The target is bacterial heat shock protein C.

Target sequence: MTKPYFHPIVIGEEHFDLSHLEPFSFDIESKLAKRMLTVHVTFSNHCFSRRYKPERHPEGEPILDADTPRPRTFCRTRYRLSKQLPELILGLNHPKCKVTQTAARRNWAYSIKIEDPAGPYYVFFEISRAVQPGRQKQDLNLVVESAYHDDPGEPDPILLGDMAFLILCGKTYLRQPVATKR

Starting minibinder: MTLREFARRYPALVAFFRMLRRAGATYRSSLAILRPDGSVEINPDLEPEVREALARLVREFRRR

Predicted complex (target, then binder):
């Protein structure tokens, strides 16, 4: 039996499958690094949860990460939108696809426009050169740290310059500076 | 399970077939390894229904 990366979330009679967020790897061609690079993708539970606040946590729902300093509340909207994340991440593998650096050192943003709810859907990720992880062979680790529709009550991220995703992958592999021009 | 149900549950693999199949790239997940030469290695520990649906998906994409 294959152990799921995220166990399904059960609320009453409802079961929320999370298999769409199973880790995966894919190859990209890096002209900068002059080789194919394997990117391993994982997702944070922030892709389907919000910060736990006792006064806003729905009665009877499980508390995610309850035994940690940062517990979470399941978010149905984030969950629904997260179904598109694997396709969005695979879509970064295109020479014209650009991502935007945020003020956090290794944190990058990508966004698309969605219609329900209307507005931007932001995807925040980190990317780093992989150290020999177990038996899996990958060159880069990409972690989708969070993804959500723009919330007017949240401060906007500080966005710096753009970079082609494939260039970012090559620079990260080669341990070159990834700072963009402001 | 139908291909629509499969795509809803395992969108990364389906997206790979649709978007990157011509890239000559390897895809790896808990479901399968898809190699540039067209070979597919399906995880034998998958539930039979999932394994059968995945096998159908692979056959459909190979016909294209």
């Amino acid at each position: 039996m294959t152990k799921p990366y995220f166990h399904p979330i059960v609320i009453g009679e409802e079961h929320f499958d999370l298999s769409h967020l199973e880790p995966f790897s894919f190859d990209i061609e890096s002209k900068l690094a002059k080789r194919m690079l394997t990117v391993h993708v994982t997702f944070s539970n922030h892709c389907f949860s919000r910060r736990y606040k006792p006064e806003r946590h729905p009665e009877g729902e499980p508390i995610l990460d309850a035994d940690t300093p940062r517990p979470r509340t399941f978010c149905r909207t984030r969950y629904r939108l997260s179904k598109q994340l694997p396709e969005l991440i695979l879509g970064l593998n295109h020479p014209k696809c650009k991502v935007t650096q945020t003020a956090a050192r290794r944190n990058w943003a990508y966004s698309i426009k969605i219609e329900d709810p209307a507005g931007p859907y932001y995807v925040f990720f980190e990317i780093s050169r992989a150290v020999q992880p177990g038996r899996q062979k990958q060159d880069l680790n990409l972690v989708v740290e969070s993804a959500y529709h723009d919330d007017p009550g949240e401060p906007d991220p500080i966005l710096l310059g753009d970079m082609a995703f494939l260039i970012l992958c090559g620079k990260t592999y080669l341990r070159q500076p990834v700072a963009t021009k402001r | 399970m139908t291909l629509r149900e499969f795509a809803r549950r395992y969108p990364a693999l389906v997206a790979f077939f649709r978007m990157l199949r011509r890239a000559g790239a390897t895809y790896r997940s808990s479901l399968a390894i898809l190699r540039p030469d067209g070979s597919v290695e399906i995880n034998p520990d998958l539930e039979p229904e999932v394994r059968e649906a995945l096998a159908r998906l692979v056959r459909e994409f190979r016909r294209r």

All structures and binding outcomes here are a computer model's predictions, not measurements.

## Design 1

How would you rate R8E/A23T for predicted binding: helps, hurts, or neutral?

It helps, and this design becomes the running best. The starting binder could not be placed reliably on the target. Now binder Glu8, in helix 1, grazes target His20 and Lys83, while binder Thr23, in helix 2, brushes target Asn93. These faint contacts explain little, and neither mutation can be credited alone.

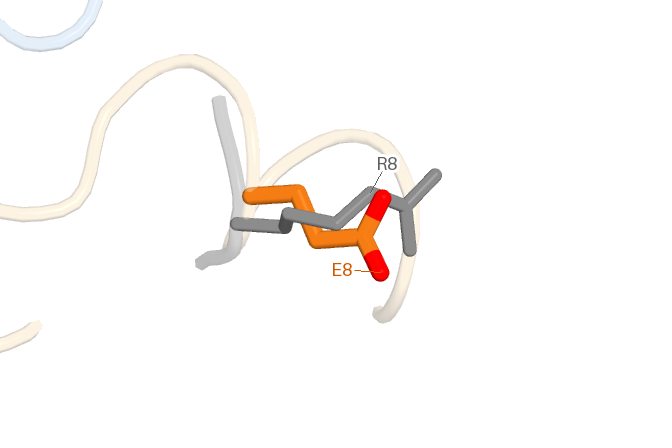
The R8E site, with the old side chain gray and the new one orange; target residues, blue in these close-ups, are too distant to appear here. Here and below, any dashes link polar atoms that lie close in one sampled model; the text follows the consensus of the predictions, so the two can differ.

## Design 2

Does P11F/D45S leave the binder's predicted affinity intact?

No, predicted affinity drops, and the pair is discarded. Binder Pro11, in helix 2, rested against target His20 and Pro86, whereas phenylalanine finds no lasting partner. Binder loop residue 45 loses its backbone hydrogen bond with target Met1. The binder also shifts, and its Arg9 gives up a salt bridge with target Asp17.

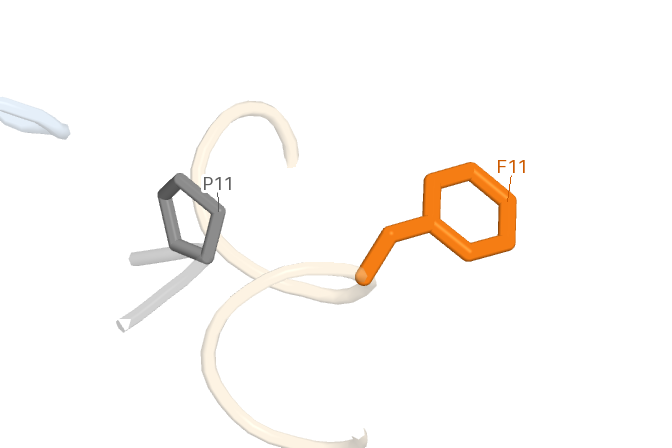
P11F, with the old binder overlaid on the new pose and no target residue near enough to draw.

## Design 3

If Y27E/R28E went into the binder, would the modelled complex be more or less stable?

Far less stable in the model, so the running best stands. In the binder's strand, Tyr27 lay against target Phe24, while Arg28 paired backbones with target Ser25 and formed a salt bridge with target Asp27. The variant has no reliable placement. Two negative charges probably suit neither the aromatic surface nor the nearby acid.

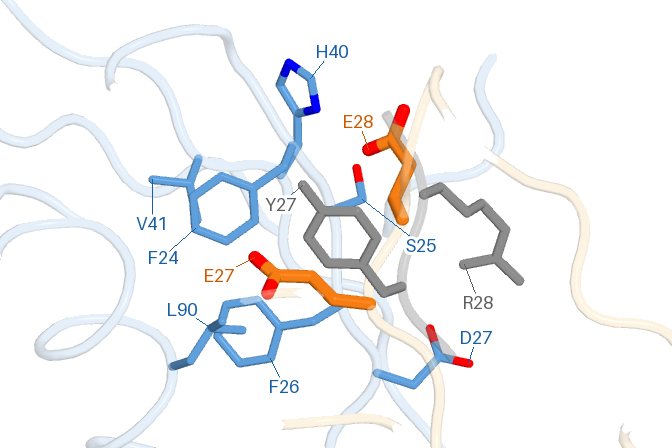
Y27E/R28E overlaid on the earlier pose, with target residues including Phe24, Ser25, Phe26 and Asp27.

## Design 4

If F16M were the only difference from the running best, would predicted binding remain the same?

No, it is predicted to increase greatly, and F16M is carried forward. In binder helix 2, Phe16 only skimmed target Leu90, but Met16 packs against it. A flexible hydrophobic chain may fit this spot better than a rigid ring. Binder Arg22 also gains contact with target His94.

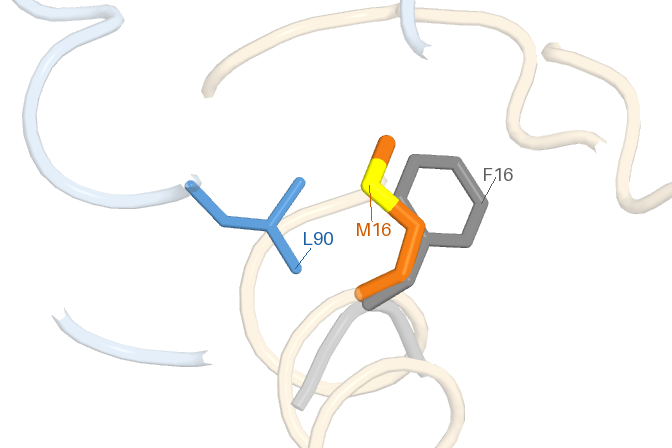
F16M beside target Leu90.

## Design 5

Is R28S helpful, harmful, or neutral for predicted binding?

Harmful, so the arginine stays. Binder Ser28 keeps the strand's backbone hydrogen bond with target Ser25 but loses the salt bridge with target Asp27. This suggests that a long, positively charged side chain is useful beside that acid.

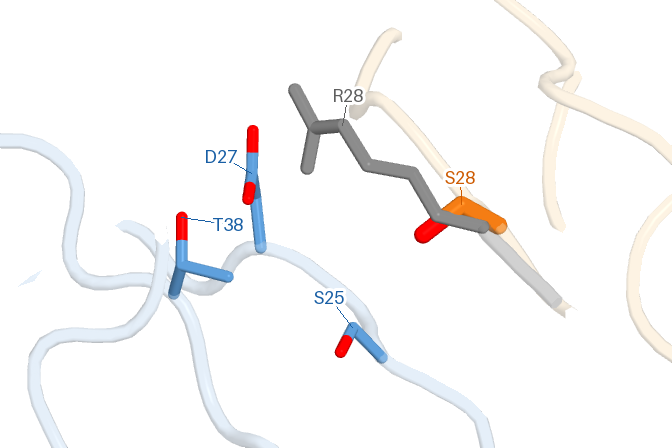
R28S with target Ser25, Asp27 and Thr38.

## Design 6

Does A12F leave the binder's computed affinity unchanged?

No, computed affinity actually increases, and A12F joins the running best. In binder helix 2, Ala12 reached only target Phe24, whereas Phe12 spans target His20, Glu22, Phe24 and Pro86. The ring likely covers surface that a methyl group leaves open. Binder Met16 also gains target Phe24, and binder Tyr27 gains target Phe26 and Leu90.

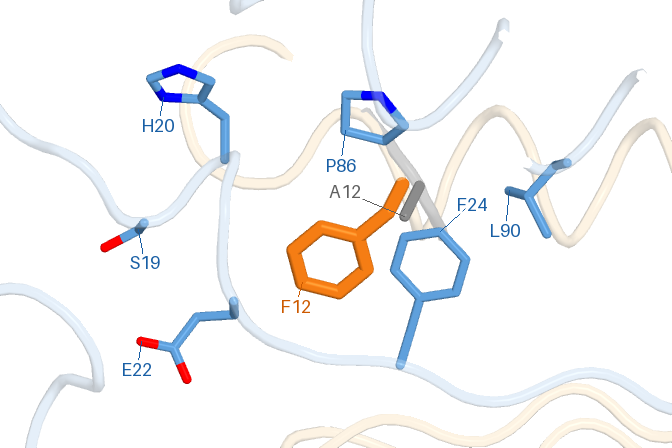
A12F among target Ser19, His20, Glu22, Phe24, Pro86 and Leu90.

## Design 7

With F12E in the binder, would the predicted complex be more or less stable?

Much less stable, by prediction, so binder Phe12 is retained. Glutamate trades the ring's broad packing for glancing contacts with target Ser19, His20 and Pro86. The backbone hydrogen bond between binder Arg9 and target His20 also disappears. A carboxylate is probably a poor match for a partly hydrophobic patch bordered by target Glu22.

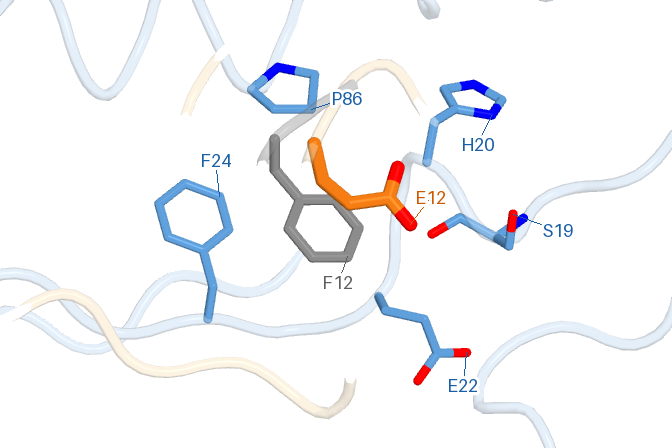
F12E with target Ser19, His20, Glu22, Phe24 and Pro86.

## Design 8

If A15Q/M16I were added to the running best, would modelled binding remain the same?

No, modelled binding would decrease sharply, and the pair is dropped. In binder helix 2, Gln15 meets target Glu87 as alanine did. Binder Ile16 keeps target Leu90 but exchanges target Phe24 for Pro86, and binder Arg9 loses its backbone bond with target His20. Branched isoleucine may fit less well than methionine, though the glutamine could also be responsible.

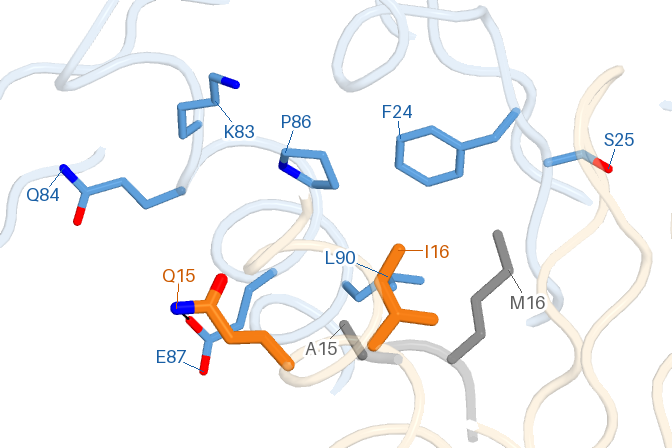
A15Q/M16I with target residues including Phe24, Pro86, Glu87 and Leu90.

## Design 9

How does M19F rate for predicted binding: helps, hurts, or neutral?

It hurts badly, and binder Met19 stays in helix 2. Phenylalanine keeps the contact with target Leu90 and adds target Gly91. However, binder Phe12 loses target Glu22 and Phe24, and binder Arg9 loses its backbone bond with target His20. The stiffer, bulkier ring seems to gain local contact at the expense of the wider interface.

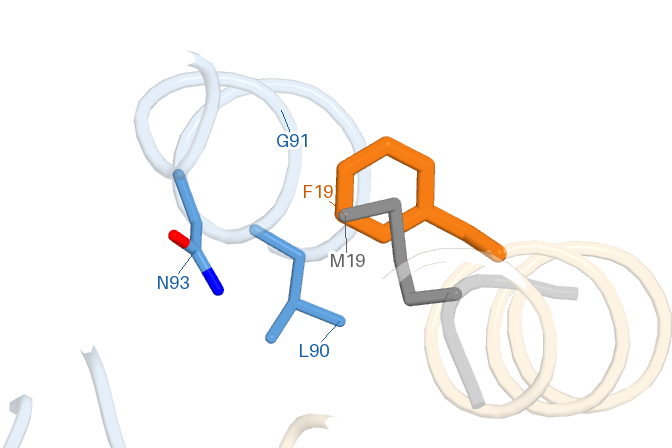
M19F near target Leu90, Gly91 and Asn93.

## Design 10

Does D45I leave predicted affinity intact?

No, predicted affinity falls steeply, and the mutation is set aside. In a binder loop, Asp45 only brushed target Met1 and Thr2, while Ile45 packs against both. The binder shifts, its Arg9 and Pro11 losing their interactions with target His20 and its Tyr10 leaving target Ser19. A hydrophobic contact at the target's terminus may draw the binder out of a better arrangement.

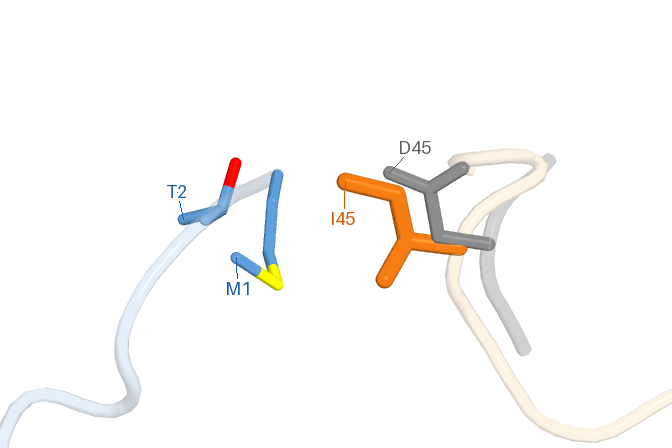
D45I by target Met1 and Thr2, with the old binder overlaid on the new pose.

## Design 11

If P11R went into the binder, would the computed complex be more or less stable?

Far less stable in the computation, so the proline remains. Binder Pro11 sat against target His20, but arginine makes no persistent target contact. Neighbouring binder Phe12 also loses target Glu22 and Phe24. Since phenylalanine found no partner here either, compact proline probably supplies both a close fit and a well-shaped start to helix 2.

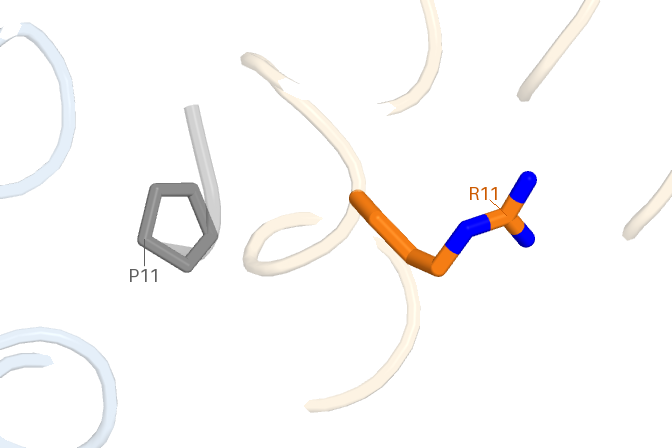
P11R, with the old binder superposed on the new pose and no target residue within drawing range.

## Design 12

If R18Q/T23L were the only difference from the running best, would predicted binding remain the same?

No, it is predicted to decrease greatly, and neither mutation is kept. In binder helix 2, Arg18 formed a salt bridge with target Glu87, and Thr23 grazed target Asn93. The model cannot place the variant with confidence. Losing the charge pair is a plausible cause, but the leucine's effect cannot be separated from it.

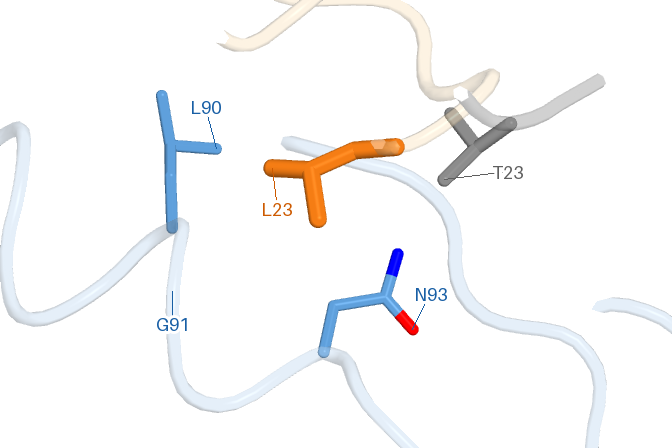
T23L with target Leu90, Gly91 and Asn93.

## Design 13

Would M16P/R28L help predicted binding, hurt it, or be neutral?

It would hurt severely, so the running best is unchanged. Binder Met16 lay against target Phe24 and Leu90, and binder Arg28 engaged target Ser25 and Asp27. With both replaced, no dependable arrangement emerges. Proline within helix 2 probably distorts it, while leucine removes the positive charge beside target Asp27.

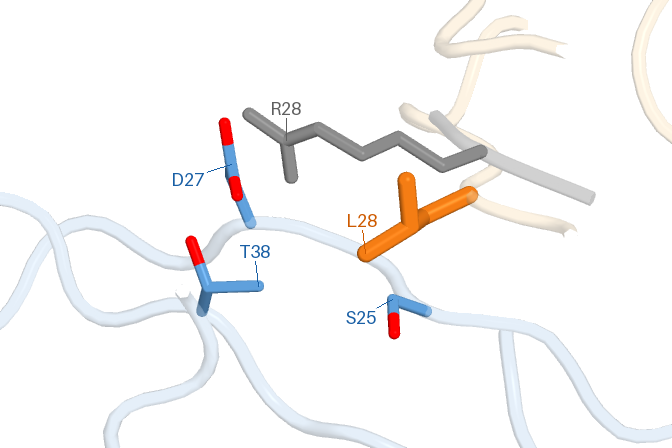
R28L with target Ser25, Asp27 and Thr38.

## Design 14

Does L20R/S29T leave the binder's modelled affinity as it is?

No, modelled affinity increases, and both mutations are carried forward. Binder residue 20, in helix 2, has no steady partner on the target before or after. Binder loop residue Thr29 skims target Pro23 and Phe24, as serine did. Binder Arg22 gains a hydrogen bond to the backbone of target Asn93, but contacts at the mutated sites do not explain the improvement.

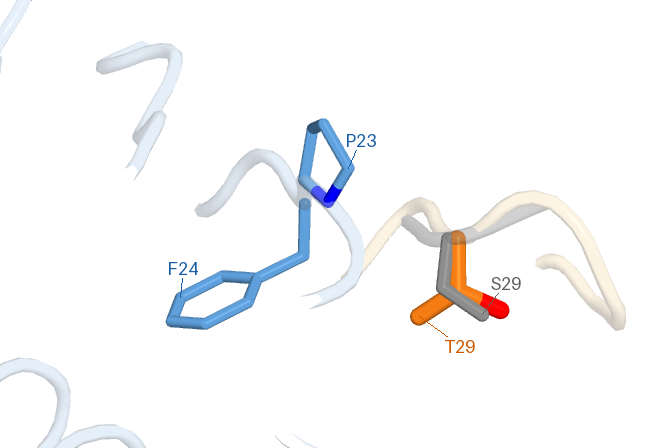
S29T beside target Pro23 and Phe24.

## Design 15

With R9L/R28A in the binder, would the predicted complex be more or less stable?

Much less stable, the model predicts, and the pair is rejected. In binder helix 1, Leu9 still meets target Ser19 but loses arginine's contact with target Asp17 and the backbone bond with target His20. Binder Ala28 keeps its backbone bond with target Ser25 but cannot form the salt bridge to target Asp27. New salt bridges, from binder Arg4 to target Asp17 and binder Glu8 to target Lys83, apparently fail to compensate.

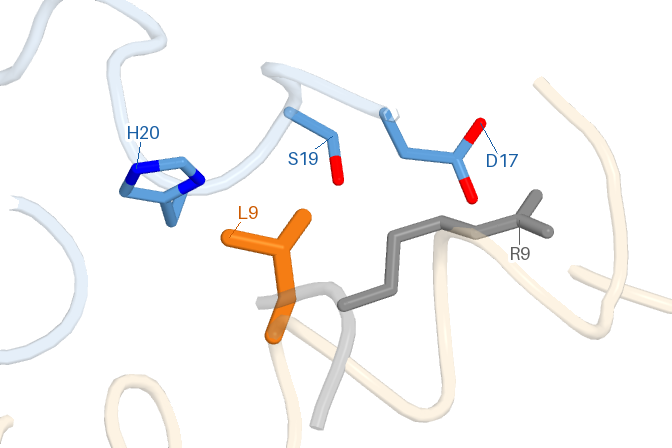
R9L with target Asp17, Ser19 and His20.

## Design 16

If R28K were the only change to the running best, would predicted binding remain the same?

Yes, it is predicted to stay about the same, and binder Arg28 is retained. Lysine keeps the backbone bond with target Ser25, although the salt bridge with target Asp27 is absent. Serine also lacked that bridge and fared worse, so positive charge or side-chain length may matter more than the exact pairing.

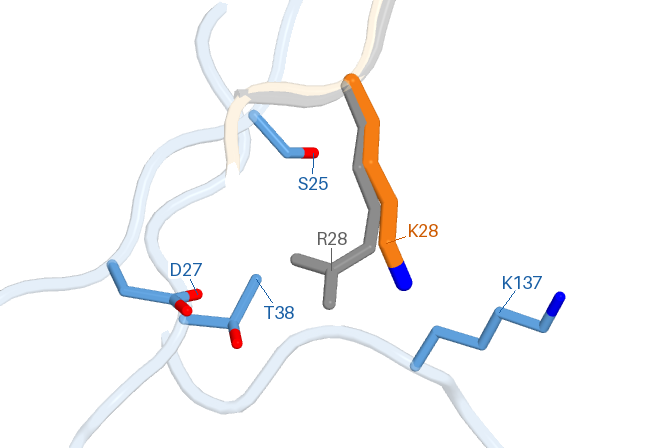
R28K with target Ser25, Asp27, Thr38 and Lys137.

## Design 17

How would you rate Y10H/T26Y for computed binding: helps, hurts, or neutral?

It hurts greatly, and the pair is discarded. Binder loop residue Tyr10 rested on target Ser19, and binder strand residue Thr26 paired backbones with target Asp27. The variant's placement is too uncertain for contacts to reveal which mutation is responsible.

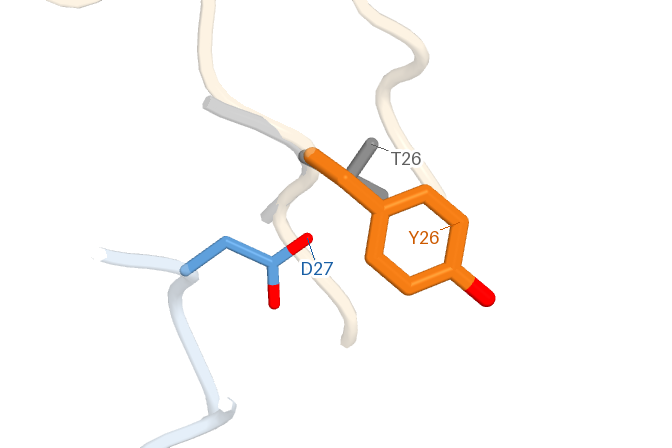
T26Y beside target Asp27.

## Design 18

Does T26I leave the binder's predicted affinity intact?

Yes, predicted affinity is essentially intact, and the running best keeps Thr26. Binder Ile26 preserves the backbone pairing with target Asp27 and adds a hydrogen bond from its own backbone to that residue. The swap is probably tolerated because the contact runs through the main chain, and both side chains are beta-branched, which suits a strand.

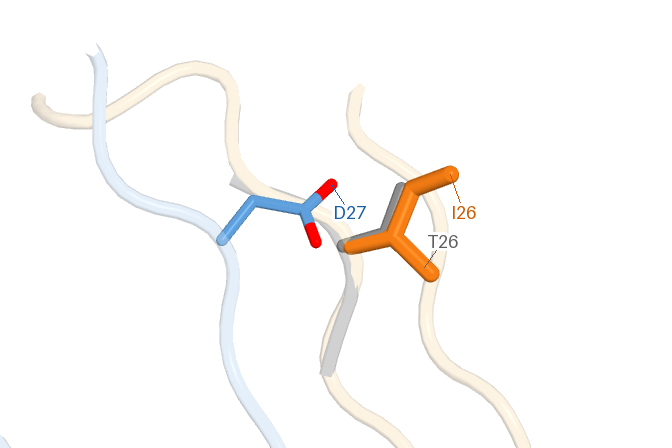
T26I beside target Asp27.

## What the predictions favor

The best design overall is design 14, which carries R8E/A12F/F16M/L20R/A23T/S29T. It has a confidently modelled interface and is predicted to bind far better than the start.

Final sequence: MTLREFAERYPFLVAMFRMRRRTGATYRTSLAILRPDGSVEINPDLEPEVREALARLVREFRRR

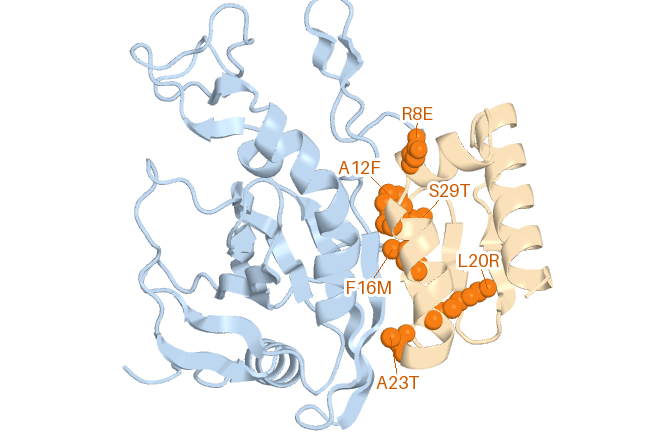
The whole final complex, with the target pale blue, the binder pale orange, and side chains that differ from the start as orange spheres.

The predictions favor a well-fitted hydrophobic face on binder helix 2. This means an aromatic ring at position 12 against target His20, Glu22 and Pro86, and flexible methionines at 16 and 19 against target Leu90, with the former also reaching target Phe24. Binder Arg9, Tyr10 and Pro11 hold the target loop from Asp17 to His20, and many of the poorest designs lose the backbone bond to target His20.

The binder's strand pairs with the backbone of target Ser25 and Asp27. It accepts threonine or isoleucine at 26, sets its Tyr27 against target Phe26 and Leu90, and does best with arginine or lysine at 28.

The predictions disfavor an acid at binder position 12, acids at 27 and 28 together, phenylalanine at 16 or 19, and a large replacement for binder Pro11. They also disfavor extra local packing, as with M19F or D45I, when it comes at the cost of the contacts around target His20.